# Side-chain variants of an antibody Fv against a bacterial cupin protein

The target was a bacterial (S)-ureidoglycine aminohydrolase cupin domain-containing protein, of which the sequence used may represent one domain. The site spanned several strands, their adjoining loops and a short helix, and it mixed acidic, basic, polar and hydrophobic side chains.

Target sequence: MNPVPLHRESVVPQTSRPDPSRLVAGDPVHTTWNVEERGALFAGIWQSTPGKWRVAYDEWEYVHILSGHSVLTDDQGSETVLKTGDRWIIRPGFSGTWEVIETTVKDYVILA

Starting Fv sequence: VH: EVTLKESGPALVKPTQTLTLTCTFSGFPVNISSMDVGWIRQPPGKALEWLANILVDDKKFYNPSLKNRLTISKDTSKNQVVLTMTNMDPVDTATYYCARLSSQFGRVWGQGTMVTVSS VL: DIQMTQSPSSLSASVGDRVTITCLASEDIRDYLAWYQQKPGKAPKLLIYAADNLQSGVPSRFSGSGSGTDYTLTISSLQPEDFATYYCQQEKKIPKTFGGGTKVEIK

Predicted structure:
Amino acid sequence: MNPVPLHRESVVPQTSRPDPSRLVAGDPVHTTWNVEERGALFAGIWQSTPGKWRVAYDEWEYVHILSGHSVLTDDQGSETVLKTGDRWIIRPGFSGTWEVIETTVKDYVILA
Amino acid sequence: EVTLKESGPALVKPTQTLTLTCTFSGFPVNISSMDVGWIRQPPGKALEWLANILVDDKKFYNPSLKNRLTISKDTSKNQVVLTMTNMDPVDTATYYCARLSSQFGRVWGQGTMVTVSS
Amino acid sequence: DIQMTQSPSSLSASVGDRVTITCLASEDIRDYLAWYQQKPGKAPKLLIYAADNLQSGVPSRFSGSGSGTDYTLTISSLQPEDFATYYCQQEKKIPKTFGGGTKVEIK
């Protein structure tokens, strides 16, 4: 199998919003370009417009911020700032909020 | 992979309280970070949403059930529990639990049939 | 409560036919709509979320469309394994109501 590029051009995106019961502020719109799916492994690109919603991770996620500004805040109030170039691993059990301050685009690799 | 299994009595008498348990198994399991729901289906009829319990224990109930429902998480046992009071024959149904709000698939249990009769 | 009116309640079709099932919401649900398939004796299986997003592992003959109050599930070429009952569910407001179901019978 040949390598595949991780970019948006070859994939029809999927658009969604957070469940209303999870929404804290704004009207964020999520766009997902899922480039690779192998069993429980997913890789692609995600975008969200400004807003804030509650998250809880059952999955493992590697994230690389391509542009924008977001903040993850855990249930104890500890903040992780996500800006262009930042790379993070979000582990199963993380619970808190994702706030998009400026439209954020990320690469992801997820093991669901 | 997380799997779900409903358990509880197959037969309940009218007026009794039904307690159903949804047990999560597999690795990794952290039900405190999951949104979980209960749905029922009377024989030959449509699905009916009952309750959700979200992260941080926020709870939502079908208002038509007149506060007969209570949902809770027992994280020490990896269980979600639904209690429904004052059972009536019209409550005869298959009861499902489900893990909700996942782009990577929503997982339902097999369901458990509960019959309400004398 | 948001009422979901699903039609038809049943239909019969031949293998290879295009099948269309509709759901009408009593108010705007802003694409907060899921489609489920349920086979006899089994739990429902998610097909479509957020109105038009195909769930992973679901055959491409299934598609969702619509917006606002009017939503459609289409099976482009019906297969024998598609014999089932189909449900829509709105997820915009509590209670998260289901449609009445559409039973698809293969002739």

Binder residues are marked HC for the heavy chain and LC for the light chain, and are numbered sequentially along each chain, without an antibody numbering scheme. Each round made one swap in the working design, the best variant up to that point, and was judged against it. All structures and effects on binding described here were computed predictions, and none was measured in a laboratory.

## Round 1: HC K58E

Predicted affinity following HC K58E, in CDR-H2, turned out lower, and the starting Fv remained the working design. The swap replaced a positive side chain with a negative one. Neither Fv could be placed reliably on the target, so the loss could not be traced to a contact.

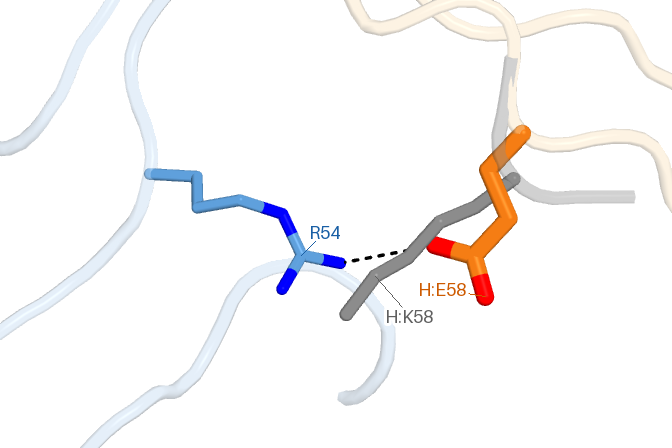
HC K58E is shown with target Arg54, with the old side chain gray, the new one orange and the target blue, as in all close-ups. Each close-up shows one of several predicted models, with close polar atoms joined by dashes; a bond that most other predictions lack is treated as absent in the text.

## Round 2: LC R30Y

After LC R30Y, in CDR-L1, the binder showed a predicted loss in affinity, and arginine was retained. A flexible, charged side chain had given way to a neutral aromatic one, but the binding mode was uncertain both before and after.

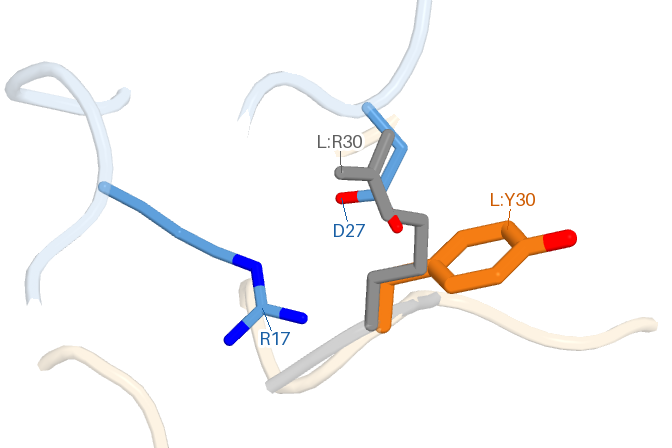
LC R30Y is shown with target Arg17 and Asp27, with the old binder laid onto the new pose.

## Round 3: LC Y32M

For LC Y32M, also in CDR-L1, the prediction was worse binding, and the swap was dropped. Methionine preserved some hydrophobic character but lacked tyrosine's flat ring and hydroxyl. Without a dependable model of either complex, it was unclear which feature mattered.

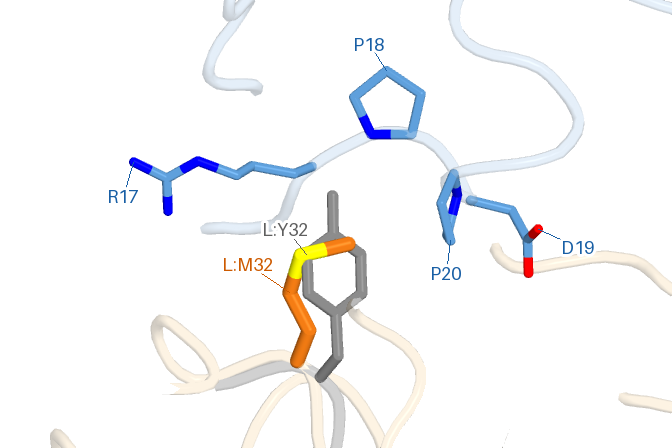
LC Y32M is shown with target Arg17, Pro18, Asp19 and Pro20.

## Round 4: LC L54N

Computed affinity following LC L54N, in CDR-L2, was essentially unchanged, and leucine stayed. The position appeared to tolerate a polar amide in place of a hydrophobic side chain, although the placement of both Fvs remained unresolved.

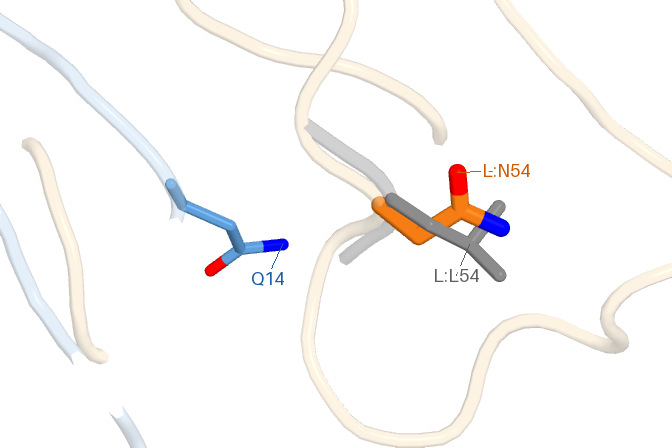
LC L54N is shown with target Gln14.

## Round 5: HC D35Y

After HC D35Y, in CDR-H1, the binder lost modelled affinity, so aspartate was kept. The swap removed a negative charge and added considerable bulk. Neither complex was defined well enough to separate those effects.

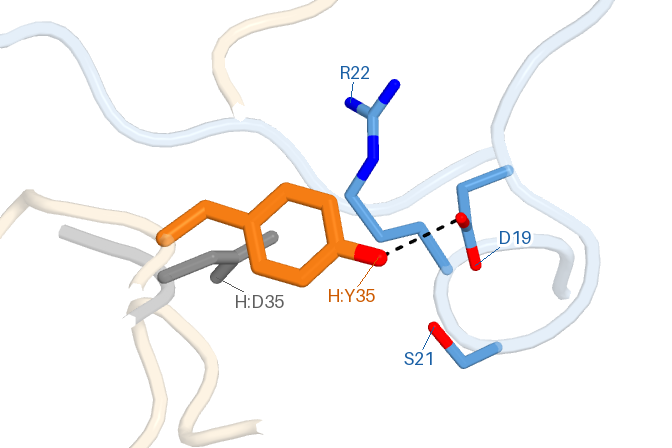
HC D35Y is shown with target Asp19, Ser21 and Arg22.

## Round 6: LC D52T

For LC D52T, in CDR-L2, the prediction was far better binding, and this variant became the working design. The Fv now adopted a well-defined position on the target, yet LC Thr52 itself made no consistent contact with it. Removing the charge or introducing a β-branched residue may have favored a suitable loop shape, but the contacts did not explain the gain.

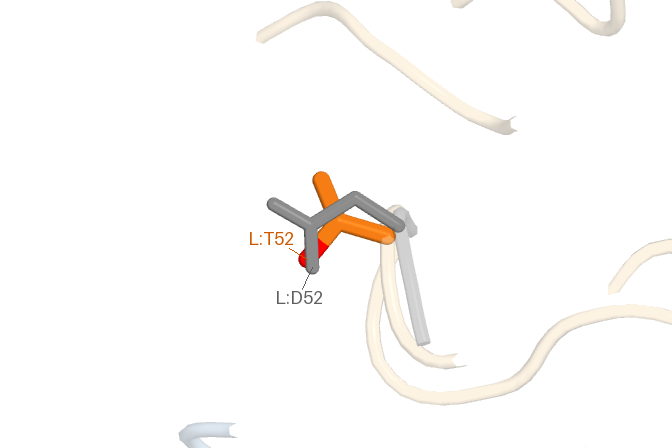
LC D52T is shown with no target residue near enough to be drawn.

## Round 7: LC R30Y

Predicted affinity following LC R30Y, now made in the design carrying LC Thr52, turned out far lower, and the swap was rejected. LC Arg30 had formed a salt bridge with target Asp27 and a backbone hydrogen bond to target Arg17, despite lying near that residue's positive charge. With tyrosine, the Fv no longer had a reliable placement. Pairing with target Asp27 probably outweighed any repulsion between the arginines, which would also fit round 2.

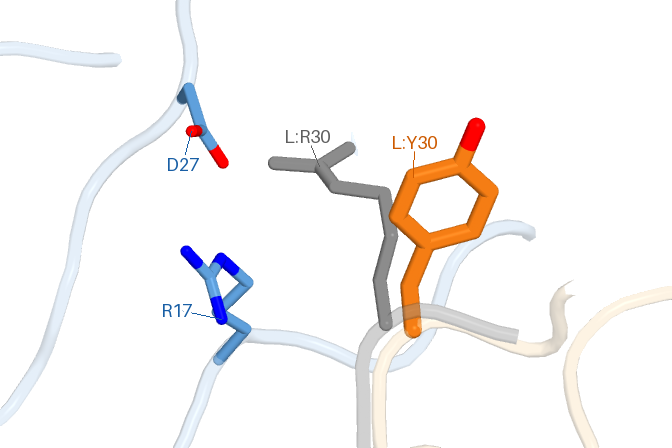
LC R30Y is shown with target Arg17 and Asp27.

## Round 8: HC R99N

After HC R99N, in CDR-H3, the binder showed a large predicted loss in affinity, and the working design stood. HC Arg99 had made a salt bridge with target Asp58, a loop residue, and the binding mode became uncertain after the swap. Asparagine, shorter and neutral, presumably supplied neither the reach nor the charge for that pairing.

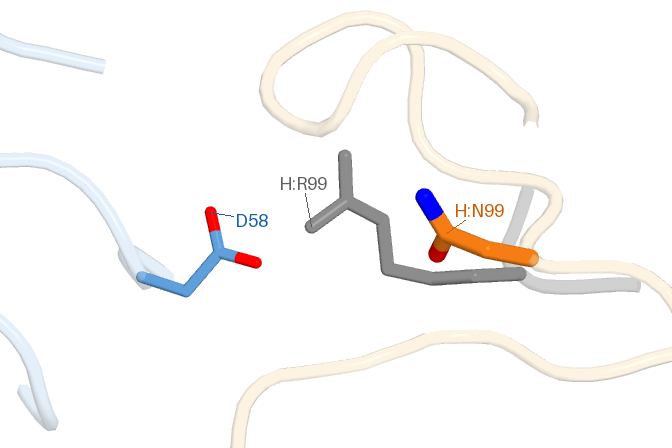
HC R99N is shown with target Asp58, with the variant laid onto the earlier design's pose.

## Round 9: HC S33F

For HC S33F, in CDR-H1, the prediction was no appreciable difference, and serine was retained. HC Ser33 had only grazed target Ala56 and Tyr57, whereas phenylalanine rested against target Gly93. There was apparently room for a ring here, but little to gain from it.

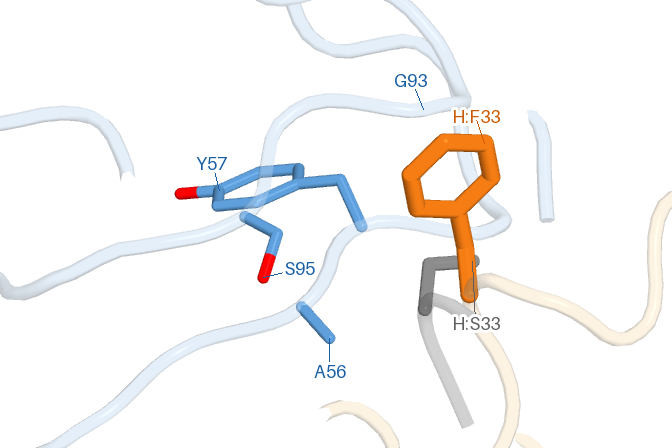
HC S33F is shown with target Ala56, Tyr57, Gly93 and Ser95.

## Round 10: HC V55N

Modelled affinity following HC V55N, in CDR-H2, came out lower, and valine stayed. HC Val55 had packed against target Ala56. Asparagine kept that contact and added a hydrogen bond to target Arg22. The new bond may not have repaid the cost of stripping water from an amide in a place suited to a nonpolar group.

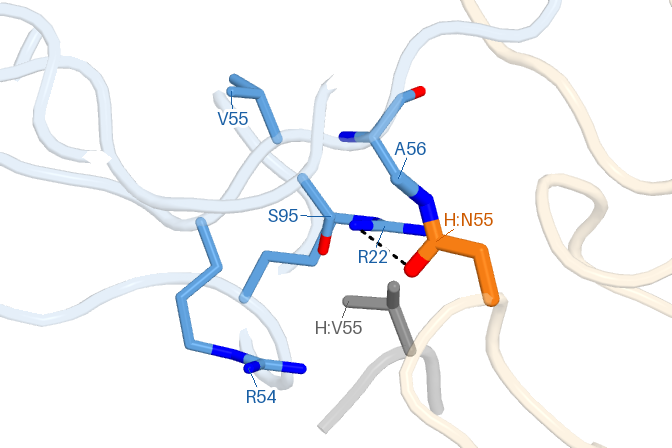
HC V55N is shown with target Arg22, Arg54, Val55, Ala56 and Ser95.

## Round 11: HC Q103R

After HC Q103R, in CDR-H3, the binder showed a large gain in predicted affinity, and the swap joined LC D52T in the working design. Glutamine had made no persistent contact with the target, whereas arginine formed a salt bridge with target Glu59. Its length and positive charge probably let it engage this acidic loop, where HC Arg99 already paired with target Asp58. Elsewhere, LC Arg30 gained packing against target Arg17.

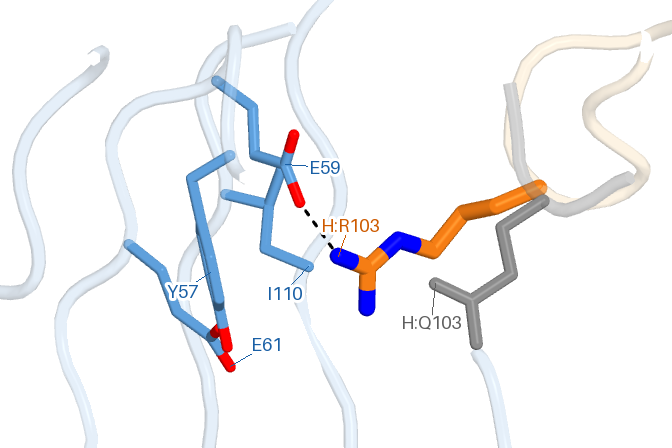
HC Q103R is shown with target Tyr57, Glu59, Glu61 and Ile110.

## Round 12: LC A50N

For LC A50N, in CDR-L2, the prediction was far worse binding, and alanine was kept. Both side chains lay against target Ser16, and asparagine added a hydrogen bond to the backbone of target Thr15. HC Arg103 also gained packing and a hydrogen bond with target Tyr108, while LC Arg30 lost its packing against target Arg17. The larger residue may have shifted a closely fitted interface, at a cost the added bonds could not offset.

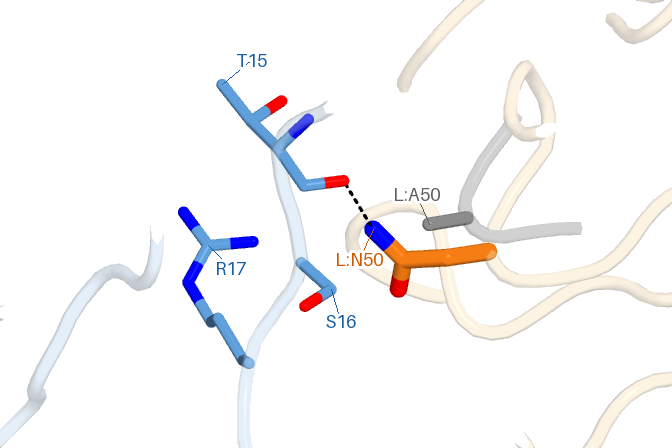
LC A50N is shown with target Thr15, Ser16 and Arg17.

## Round 13: HC F104Y

Computed affinity following HC F104Y, in CDR-H3, turned out lower, and the swap was set aside. Phenylalanine had nestled against target Phe42, Glu59, Ile110 and Ala112, and tyrosine kept all of these except Glu59. HC Arg103 gained a salt bridge with target Glu61, but LC Arg30 no longer packed against target Arg17. The added hydroxyl was plausibly a poor match for this largely nonpolar patch.

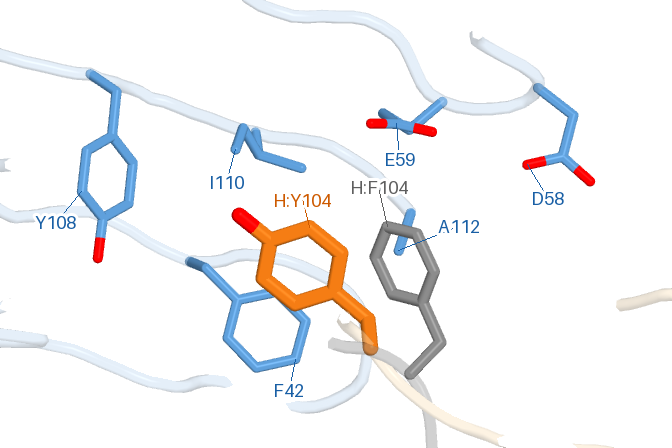
HC F104Y is shown with target Phe42, Asp58, Glu59, Tyr108, Ile110 and Ala112.

## Round 14: HC V55I

After HC V55I, in CDR-H2, predicted affinity was about level with the working design, which kept valine. HC Val55 now lay against target Arg22 and Ala56, and isoleucine extended that packing to target Arg54 and Val55. Taken with round 10, this suggested that nonpolar character mattered more here than additional contact.

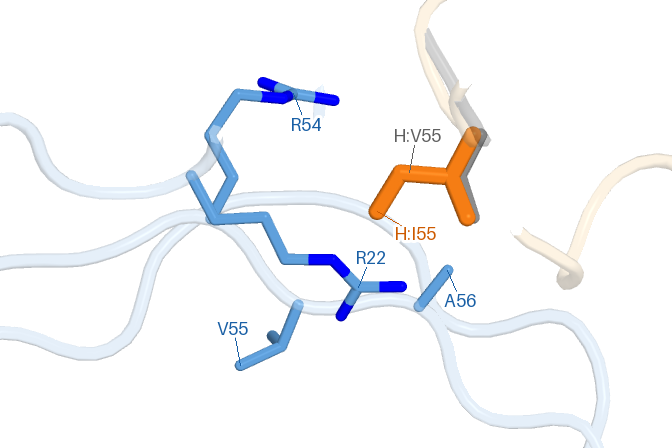
HC V55I is shown with target Arg22, Arg54, Val55 and Ala56.

## Round 15: HC F60A

For HC F60A, in CDR-H2, the prediction was weaker binding, and phenylalanine remained. Its ring had rested on target Ser21 in the short helix, whereas alanine made no lasting contact. HC Lys58 also came close to the similarly charged target Arg54. Both lost packing and repulsion may have contributed.

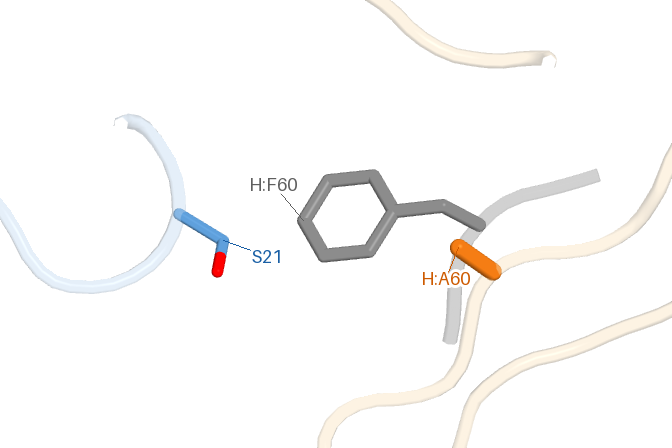
HC F60A is shown with target Ser21.

## Round 16: HC D35M

Predicted affinity following HC D35M, in CDR-H1, was far lower, and aspartate was retained. HC Asp35 had formed a salt bridge with target Arg22, which methionine merely brushed, and LC Arg30 lost its packing against target Arg17. Since tyrosine had also fared worse in round 5, the position appeared to favor a compact, negatively charged side chain.

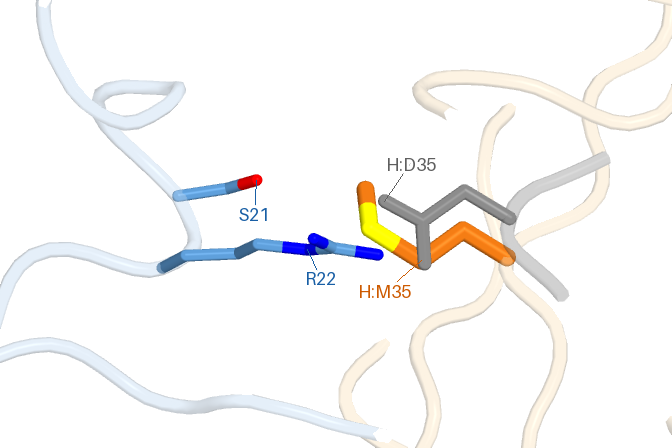
HC D35M is shown with target Ser21 and Arg22.

## The highest-ranked design

The best variant carried LC D52T + HC Q103R. It was predicted to bind far better than the starting Fv, and its interface was modelled with confidence.

Final Fv sequence: VH: EVTLKESGPALVKPTQTLTLTCTFSGFPVNISSMDVGWIRQPPGKALEWLANILVDDKKFYNPSLKNRLTISKDTSKNQVVLTMTNMDPVDTATYYCARLSSRFGRVWGQGTMVTVSS VL: DIQMTQSPSSLSASVGDRVTITCLASEDIRDYLAWYQQKPGKAPKLLIYAATNLQSGVPSRFSGSGSGTDYTLTISSLQPEDFATYYCQQEKKIPKTFGGGTKVEIK

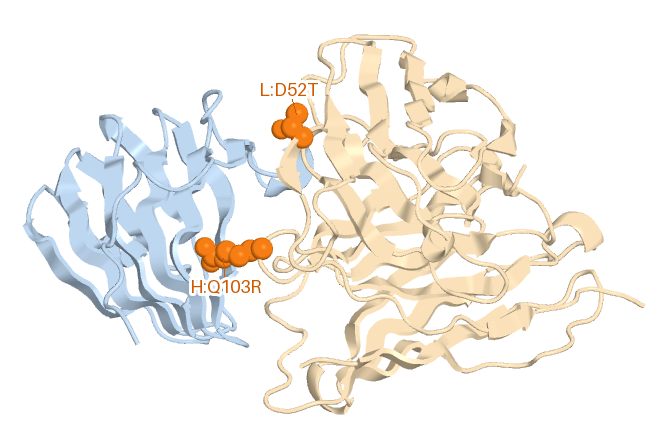
The whole final complex is shown with the target pale blue, the binder pale orange and the side chains changed by LC D52T + HC Q103R as orange spheres.

## What the predictions favored

The predictions favored complementary charges at specific positions: HC Arg99 and Arg103 against target Asp58 and Glu59, HC Asp35 against target Arg22, and LC Arg30 against target Asp27. Every neutral alternative examined at these positions ranked lower. Salt bridges also joined HC Asp56 to target Arg54 and LC Lys96 to target Asp19, though neither position was varied.

For packing, the predictions preferred HC Phe104 on the patch around target Phe42 and Ile110, HC Phe60 on target Ser21, valine or isoleucine at HC position 55, and the small LC Ala50 against target Ser16. LC Tyr32 lay against target Arg17 and Pro20 and hydrogen-bonded to the backbone of target Pro18, which may explain its advantage over methionine. HC Leu54, which was not varied, also covered target Ser21.

Around CDR-L2, hydrogen bonds linked the framework residue LC Tyr49 to target Gln14, LC Asn53 to the backbone of target Thr15, and LC Ser56 to target Glu37, all untested by swaps. LC Leu54 bonded to target Gln14 through its own backbone, consistent with its tolerance of asparagine. Threonine was strongly favored over aspartate at LC position 52, and lysine over glutamate by a smaller margin at HC position 58, for reasons the contacts left open.

On these predictions, the changes to avoid were neutralizing paired charges, removing aromatic packing, and placing polar groups at HC positions 55 and 104 or LC position 50, even where doing so brought new hydrogen bonds or salt bridges.